# Designing a minibinder against DNA polymerase III subunit chi

A phenylalanine in a loop, with a proline two residues further on, marks this site on DNA polymerase III subunit chi from Oceanospirillales. The target, chi from here on, is paired with a 77-residue helical minibinder. All structures and binding effects described here come from computation, and none has been measured.

Target sequence: MTRIDFHILSCTGFNEAAHYVCRLTEKAWAAGHSVLIYCDEDWLQGLDEHLWSFRPDAFVPHHPLSDGETRVNLTCSEDCGGHHDVLISLAHQQPPHFSRFNRLIEVVFEAPELKAAKRAHYRFYQERGYPLQNQRV

Starting binder: NSGISVEEGLEIARELAKVNESFKLFLEEVSGWPPELARKHARKAAKFFEREFGVSLDNAEEAIMLALEETRRALAQ

Computed backbone of the complex, before any changes:
Amino acid sequence: MTRIDFHILSCTGFNEAAHYVCRLTEKAWAAGHSVLIYCDEDWLQGLDEHLWSFRPDAFVPHHPLSDGETRVNLTCSEDCGGHHDVLISLAHQQPPHFSRFNRLIEVVFEAPELKAAKRAHYRFYQERGYPLQNQRV
Amino acid sequence: NSGISVEEGLEIARELAKVNESFKLFLEEVSGWPPELARKHARKAAKFFEREFGVSLDNAEEAIMLALEETRRALAQ
């Protein structure tokens, strides 16, 4: 059953949240995991660029899922390719196929509309009995 | 001077892989990719070489492609 973690950031903007997602992705990738990053369409390019630049000496291989499946991909669509390990969601929409993943990490920062969306996601998972944890990061 | 050669860039890549785990893992993973995709990622990594070591972007890209080929051959053994 998918293990679900909510990571609650104190920042108010996408750039700081993107940096956090990049650090999380590098950690998972270096540990041998596959990672799919699900995000709003407007954030896809920014996250893709952040992954190349969040640390000067980071070399995480990645690209949008539409360009081909690799161990780290980004998507704003419902297509998950062959990913089934780690799903990181920085999006207003609940990830449609989250239950095929071993772990879902819902990332939330201090933006009213995102927080409202993430509360709805949390309630959905809670009502269905998924293992839930949350932490302020 | 005319800049750092591809062969000098390759030696830099070898030394970087010894001290930077992220770059070592990049070489191991990307060495198994189709050449066009591998080159796209080598060009992105080459920006670090240009900024930190003064290797031209073109020479760094070629140096990283050679490092990928070395890694591919080593992993096949």

The phenylalanine is chi F59, and binder residues L16, N20, F23, F26, A45 and F48 gather around it. The binder's second helix also crosses chi W29, A30 and P61, while its third runs past chi W52, H62 and H63. Target residues are always marked as chi's, and all others belong to the binder. Each mutant is built on and compared with the reference, the best design so far, which at first is the starting binder.

## The loop over chi P61 and T70

W33V replaces a tryptophan that lies in the loop between the binder's second and third helices, resting against chi P61 and T70. Predicted binding is greatly reduced. Valine makes no lasting contact with the target, and N20 loses its hydrogen bond to the backbone of chi D57. The side chain is probably too short to reach the surface that the indole covers.

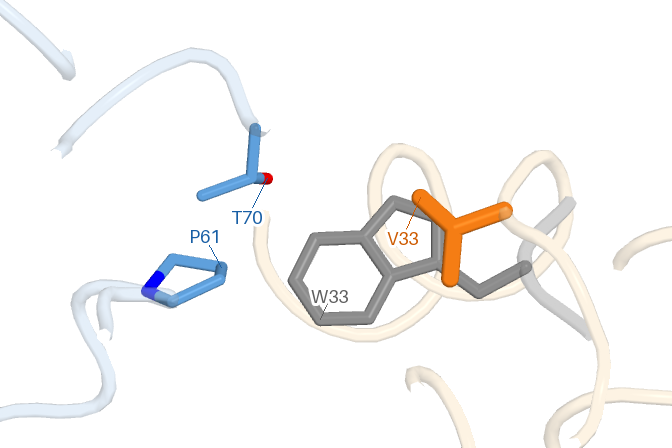
W33V beside chi P61 and T70, with the old side chain in gray, the new one in orange and target residues in blue. Throughout, dashed lines are the polar contacts of just the one model drawn; the text goes by what most predictions agree on, which may be fewer bonds.

W33D puts a carboxylate in place of the same ring over chi P61 and T70. This mutant underperforms in silico, though less severely. Aspartate also fails to keep hold of the target, again suggesting a need for reach and a broad face. The contacts do not explain why it fares better than valine.

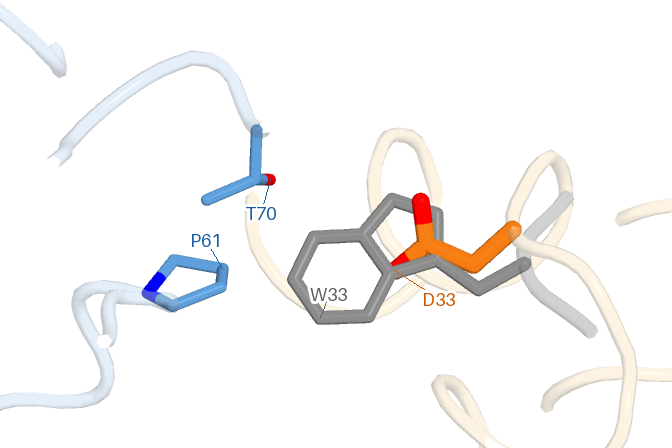
W33D with chi P61 and T70.

## The second helix, from chi F59 to R71

In F23I/V30L, the outgoing phenylalanine touches chi F59 and the valine touches chi P61. The pair sharply reduces predicted binding. I23 still meets chi F59, but L30 has no stable partner on the target. L16 and N20 both come away from chi F59, and N20 loses its backbone hydrogen bond to chi D57. The pocket around the phenylalanine seems to loosen, though either substitution could be responsible.

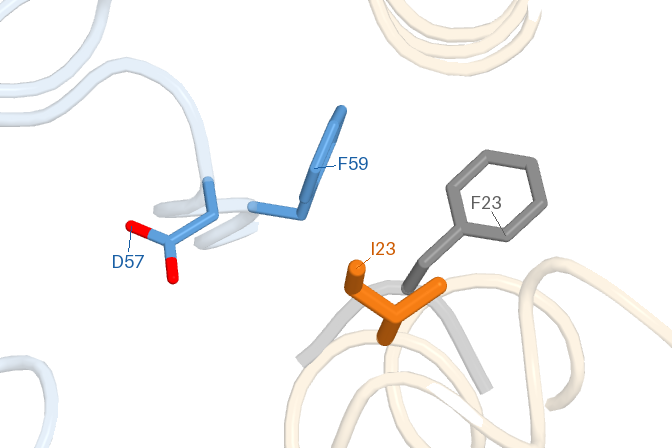
F23I with chi D57 and F59.

E29V/L37F removes a glutamate that hydrogen bonds to chi W29, lies against chi P61 and forms a salt bridge with chi R71. It also replaces a third-helix leucine that touches chi H63. The mutant underperforms badly in silico. No reliable binding arrangement emerges, so there are no new contacts to read. Valine cannot supply the glutamate's polar interactions, which is a plausible cause, but L37F may contribute too.

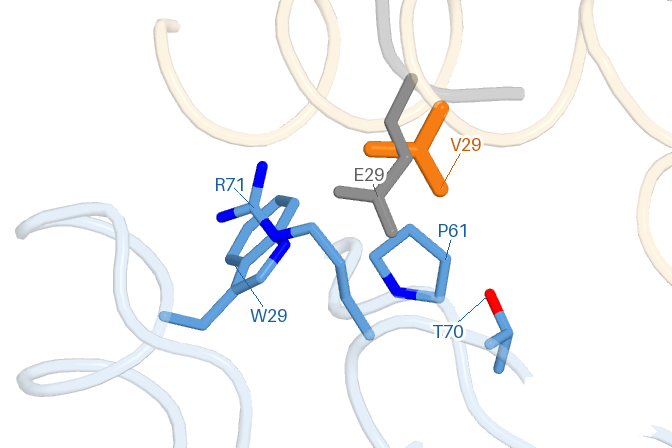
E29V with chi W29, P61, T70 and R71.

S22E/F26Y changes a serine that hydrogen bonds to the backbone of chi F59 and a phenylalanine that contacts chi F59 and P61. Predicted binding is essentially unchanged, and the reference stays. Y26 keeps both contacts. E22 retains the backbone bond, spreads across chi E26, W29, A58 and F59, and pairs with chi R55. However, it brings its negative charge close to chi E26, while N20 lets go of chi D57's backbone and F59, and L25 leaves chi A30. The gains and losses may simply cancel.

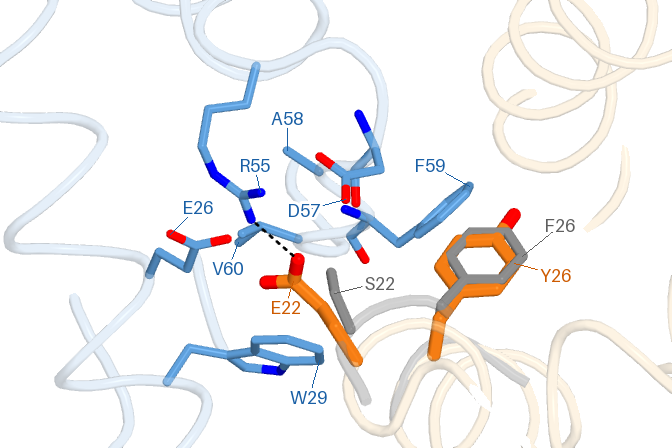
S22E/F26Y among chi E26, W29, R55, D57, A58, F59 and V60.

L25R alters the leucine lying on chi W29 and A30, and predicted binding is strongly reduced. Arginine touches both residues and even adds a hydrogen bond to the backbone of chi A30. Elsewhere, F26 comes off chi P61 and N20 loses its bond to the chi D57 backbone. A long, charged side chain probably fits this small nonpolar patch poorly enough to disturb its neighbours.

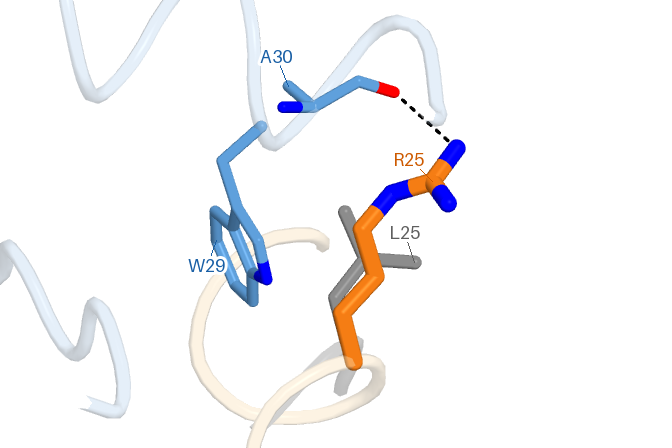
L25R against chi W29 and A30.

## The pocket around chi F59

V30M/A45K enlarges two small residues, the valine on chi P61 and a third-helix alanine on chi F59. In silico, it underperforms the reference by a wide margin. M30 stays on the proline, while K45 contacts chi W52 and F59 and hydrogen bonds to the backbones of chi W52 and A58. Yet L16 and N20 lose chi F59, and N20's backbone bond to chi D57 goes too. Crowding is a likely explanation, although the two substitutions cannot be separated.

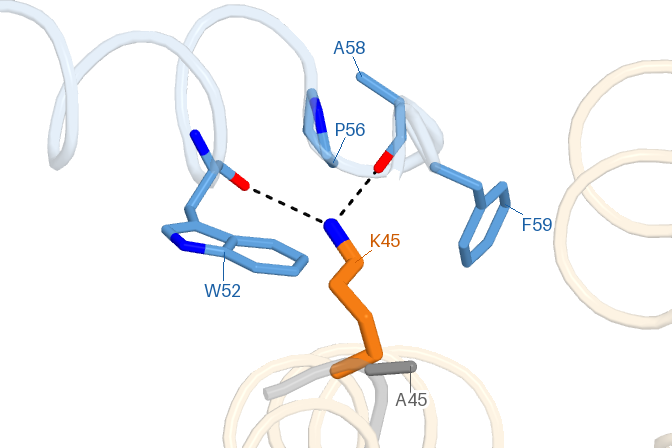
A45K with chi W52, P56, A58 and F59.

K44L/A45F makes the third helix more hydrophobic, replacing the lysine on chi W52 and the alanine on chi F59. Predicted binding is again much reduced. Both new residues keep those partners, but F26 loses chi P61. This is another poor result with a large residue at 45, which suggests there is little spare room there, though neither mutant tests that position alone.

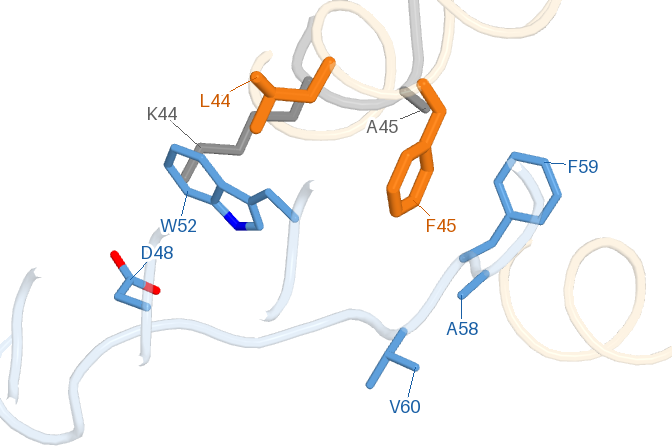
K44L/A45F with chi D48, W52, A58, F59 and V60.

F23K exchanges one of the aromatic rings against chi F59 for a lysine. The result is a large reduction in predicted binding. K23 touches chi D57 and F59 and hydrogen bonds to the D57 backbone, and S22 picks up chi W29. But L16 and N20 suffer the same losses as in F23I/V30L. With neither isoleucine nor lysine keeping those contacts in place, the ring at 23 appears to help shape the pocket.

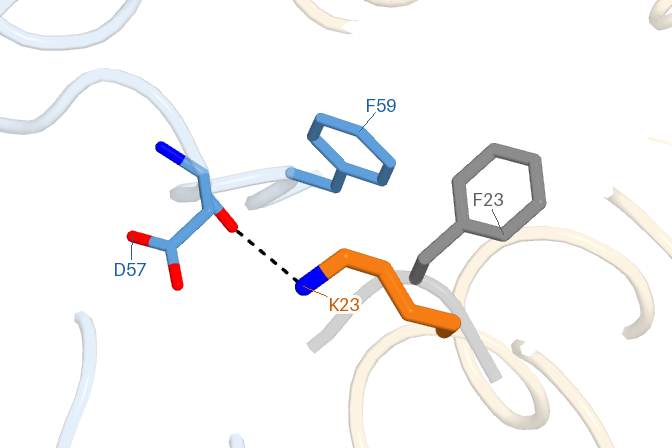
F23K with chi D57 and F59.

F48E replaces the third-helix phenylalanine that spans chi P56, D57 and F59. It underperforms in silico. Glutamate still reaches chi P56 and F59 but no longer touches chi D57, and F26 gains a contact with chi W52. The likely costs are a smaller nonpolar surface and an acid placed near chi's own aspartate.

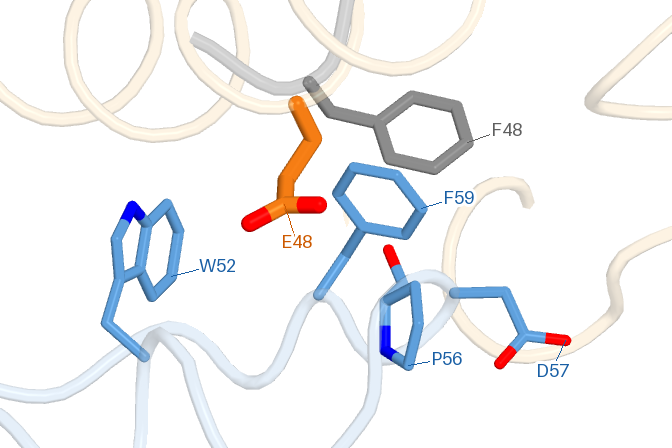
F48E with chi W52, P56, D57 and F59.

## The flanks at chi W29 and H63

L25F offers a larger hydrophobic residue in place of the leucine on chi W29 and A30. Predicted binding is reduced. Phenylalanine has the same two partners, so the contacts alone do not account for the drop. Taken with L25R, it suggests that leucine's size and shape matter as well as its nonpolar character.

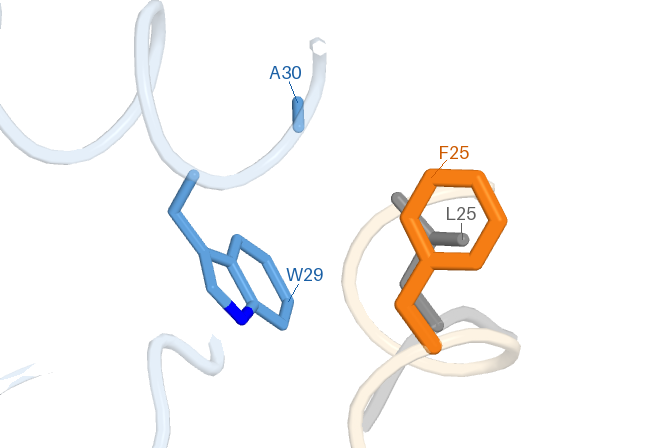
L25F against chi W29 and A30.

L37R changes the leucine that meets chi H63 from the third helix. This mutant outperforms the reference in silico and takes its place. Arginine keeps the histidine contact and adds a hydrogen bond to the backbone of chi D67, while K40 gives up its salt bridge to that residue. The long side chain seems suited to this polar, acidic loop, where it can lie along the histidine and still donate a hydrogen bond.

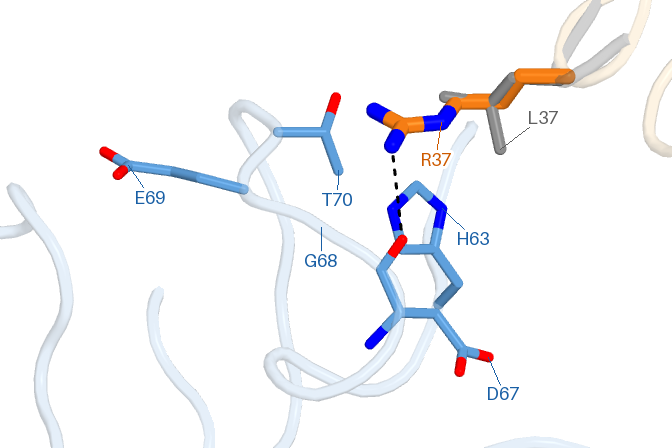
L37R with chi H63, D67, G68, E69 and T70.

On this new reference, L25Q/E29S replaces the leucine on chi W29 and A30 along with the glutamate that engages chi W29, P61 and R71. Predicted binding is severely reduced. The binder finds no convincing placement on the target, as happened with E29V/L37F. Both mutants lack the carboxylate at 29, which points toward it, but making position 25 polar could also be costly.

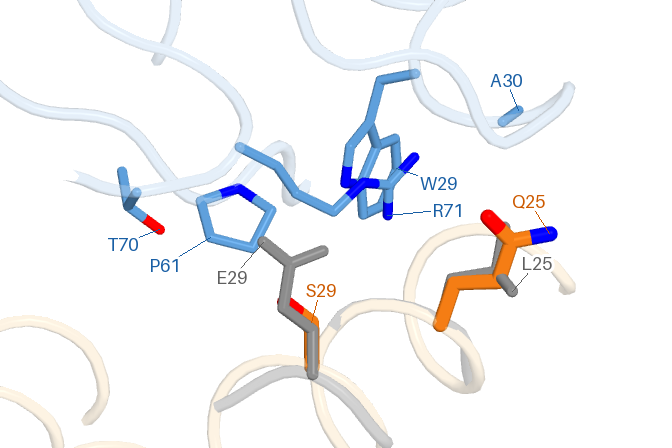
L25Q/E29S overlaid on the reference pose, with chi W29, A30, P61, T70 and R71.

S22N lengthens the serine that hydrogen bonds to the backbone of chi F59. Predicted binding is improved, and the substitution joins L37R in the reference. Asparagine trades the old bond for two others, to chi E26 and the backbone of chi A58, and nestles against chi W29 and A58. Like the glutamate tried earlier, it reaches further than serine. Its neutral amide, however, can donate a hydrogen bond to chi E26 where a carboxylate would be repelled, which probably makes it the better match.

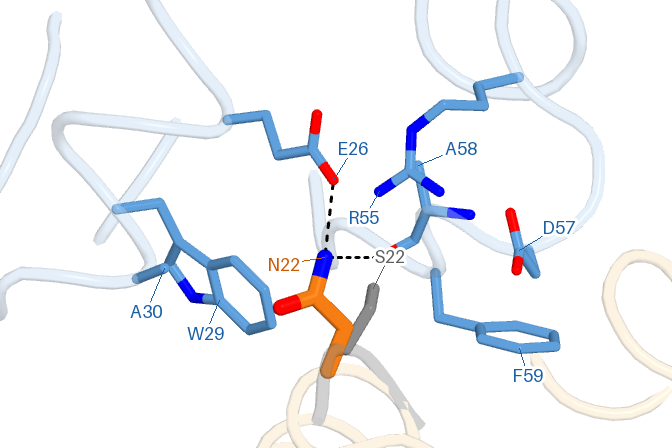
S22N among chi E26, W29, A30, R55, D57, A58 and F59.

## The rim at chi T70, R71 and W52

W33Y swaps the loop tryptophan, which now touches chi P61, H63 and T70, for tyrosine. Predicted binding is about the same, so the reference keeps W33. Y33 hydrogen bonds to chi T70 in place of the tryptophan's packing, and R37 loses its bond to the chi D67 backbone. Unlike valine and aspartate, tyrosine is evidently long enough to stay in touch with the target.

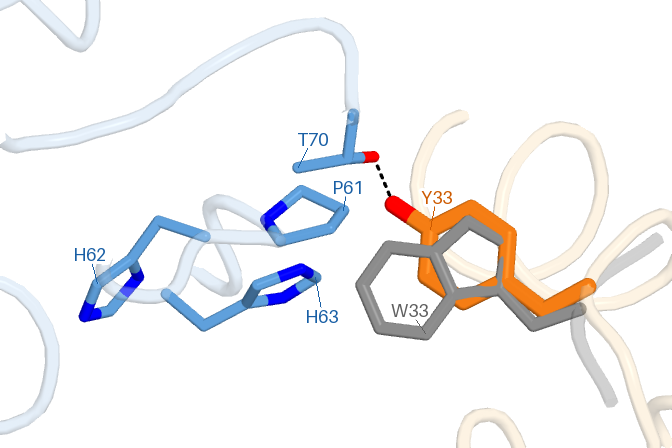
W33Y with chi P61, H62, H63 and T70.

E29M/K44N replaces the glutamate bonded to chi W29 and R71 and the lysine lying on chi W52. The mutant heavily underperforms in silico. Methionine still touches chi W29, P61 and R71, but without the hydrogen bond or salt bridge. N44 stays on chi W52, and L25 loses chi A30. Filling the space at 29 is apparently not enough, although that position is never changed on its own.

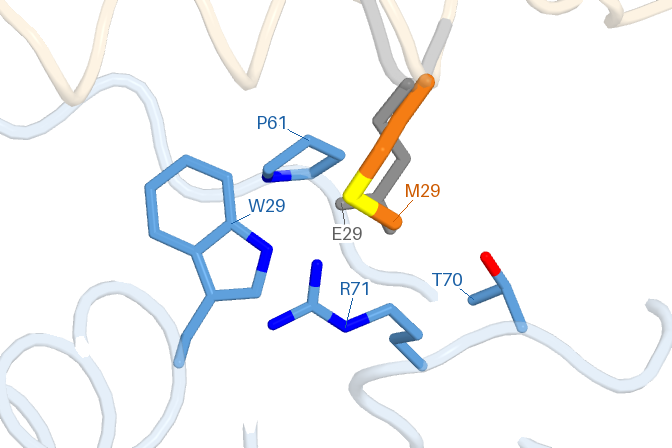
E29M with chi W29, P61, T70 and R71.

K44E reverses the charge of the residue resting on chi W52. Predicted binding is effectively unchanged, and the reference stands. Glutamate keeps the tryptophan contact, and R51 gains one with chi P56. Every residue tried at 44 touches chi W52, so this contact probably depends on the carbon portion of the side chain and needs no positive charge.

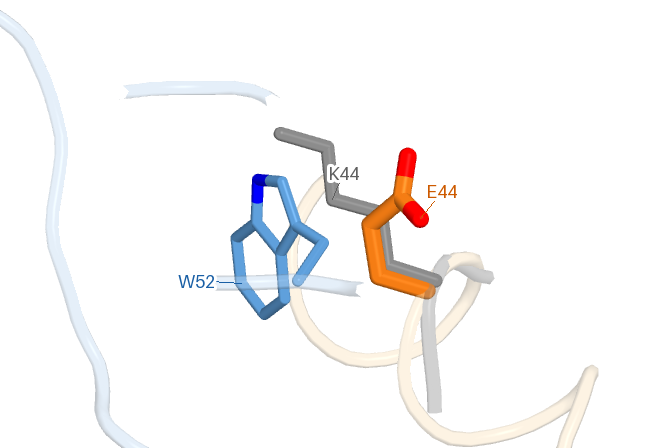
K44E against chi W52.

W33Y/K44E combines the substitutions at the tryptophan on chi P61, H63 and T70 and the lysine on chi W52. Together they improve predicted binding, and the double mutant becomes the reference. Y33 now lies against chi P61 and T70, E44 remains on chi W52, and R37 gains a hydrogen bond to chi H63. Neither substitution helps alone, so the gain belongs to the pair. A slight resettling of the loop and third helix could explain it, but the contacts do not establish that.

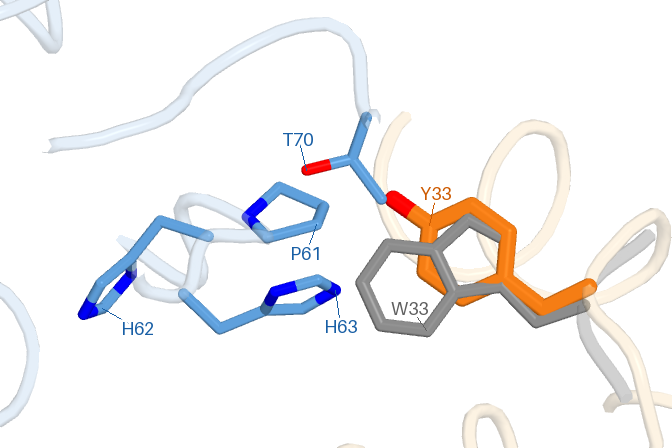
W33Y, from W33Y/K44E, with chi P61, H62, H63 and T70.

## What chi asks of a binder

The best design is S22N/W33Y/L37R/K44E. It far outperforms the starting binder in silico, and its interface is predicted with confidence.

Final binder: NSGISVEEGLEIARELAKVNENFKLFLEEVSGYPPERARKHAREAAKFFEREFGVSLDNAEEAIMLALEETRRALAQ

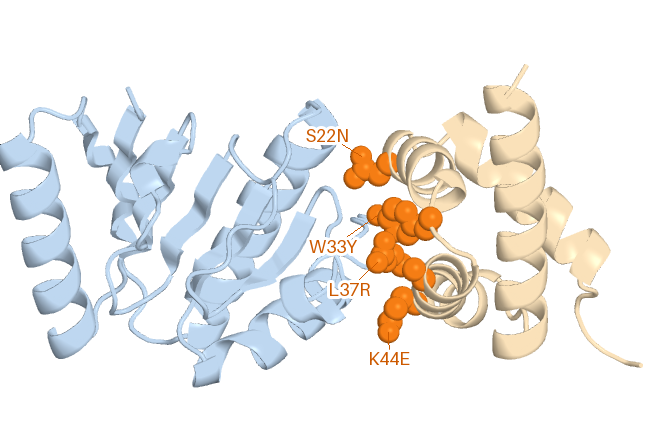
The whole final complex, with chi in pale blue, the binder in pale orange and side chains that differ from the start as orange spheres.

The predictions favor a close-fitting, mostly nonpolar pocket for chi F59, built from L16, F23, F26, A45 and F48, with N20 bonded to the chi D57 backbone at its edge. They support keeping phenylalanine at 23 and 48 and leucine at 25, over chi W29 and A30. On the weaker evidence of double mutants, they also favor small residues at 30 and 45 and a glutamate at 29 to link chi W29 and R71. H41 contacts chi W52, P61 and the H62 backbone, but its importance is untested.

The predicted gains lie around that core. Position 22 suits a neutral amide beside chi E26, and position 37 an arginine reaching toward chi H63 and the D67 loop. Position 33 needs a large aromatic residue over chi P61 and T70, with tyrosine preferred when glutamate occupies 44.

The models argue against charges in the chi F59 pocket, a larger side chain at 25, a short one at 33 and, more tentatively, bulk at 45 or loss of the carboxylate at 29. In these predictions, a new hydrogen bond does not make up for loosening the packing around chi F59 and P61.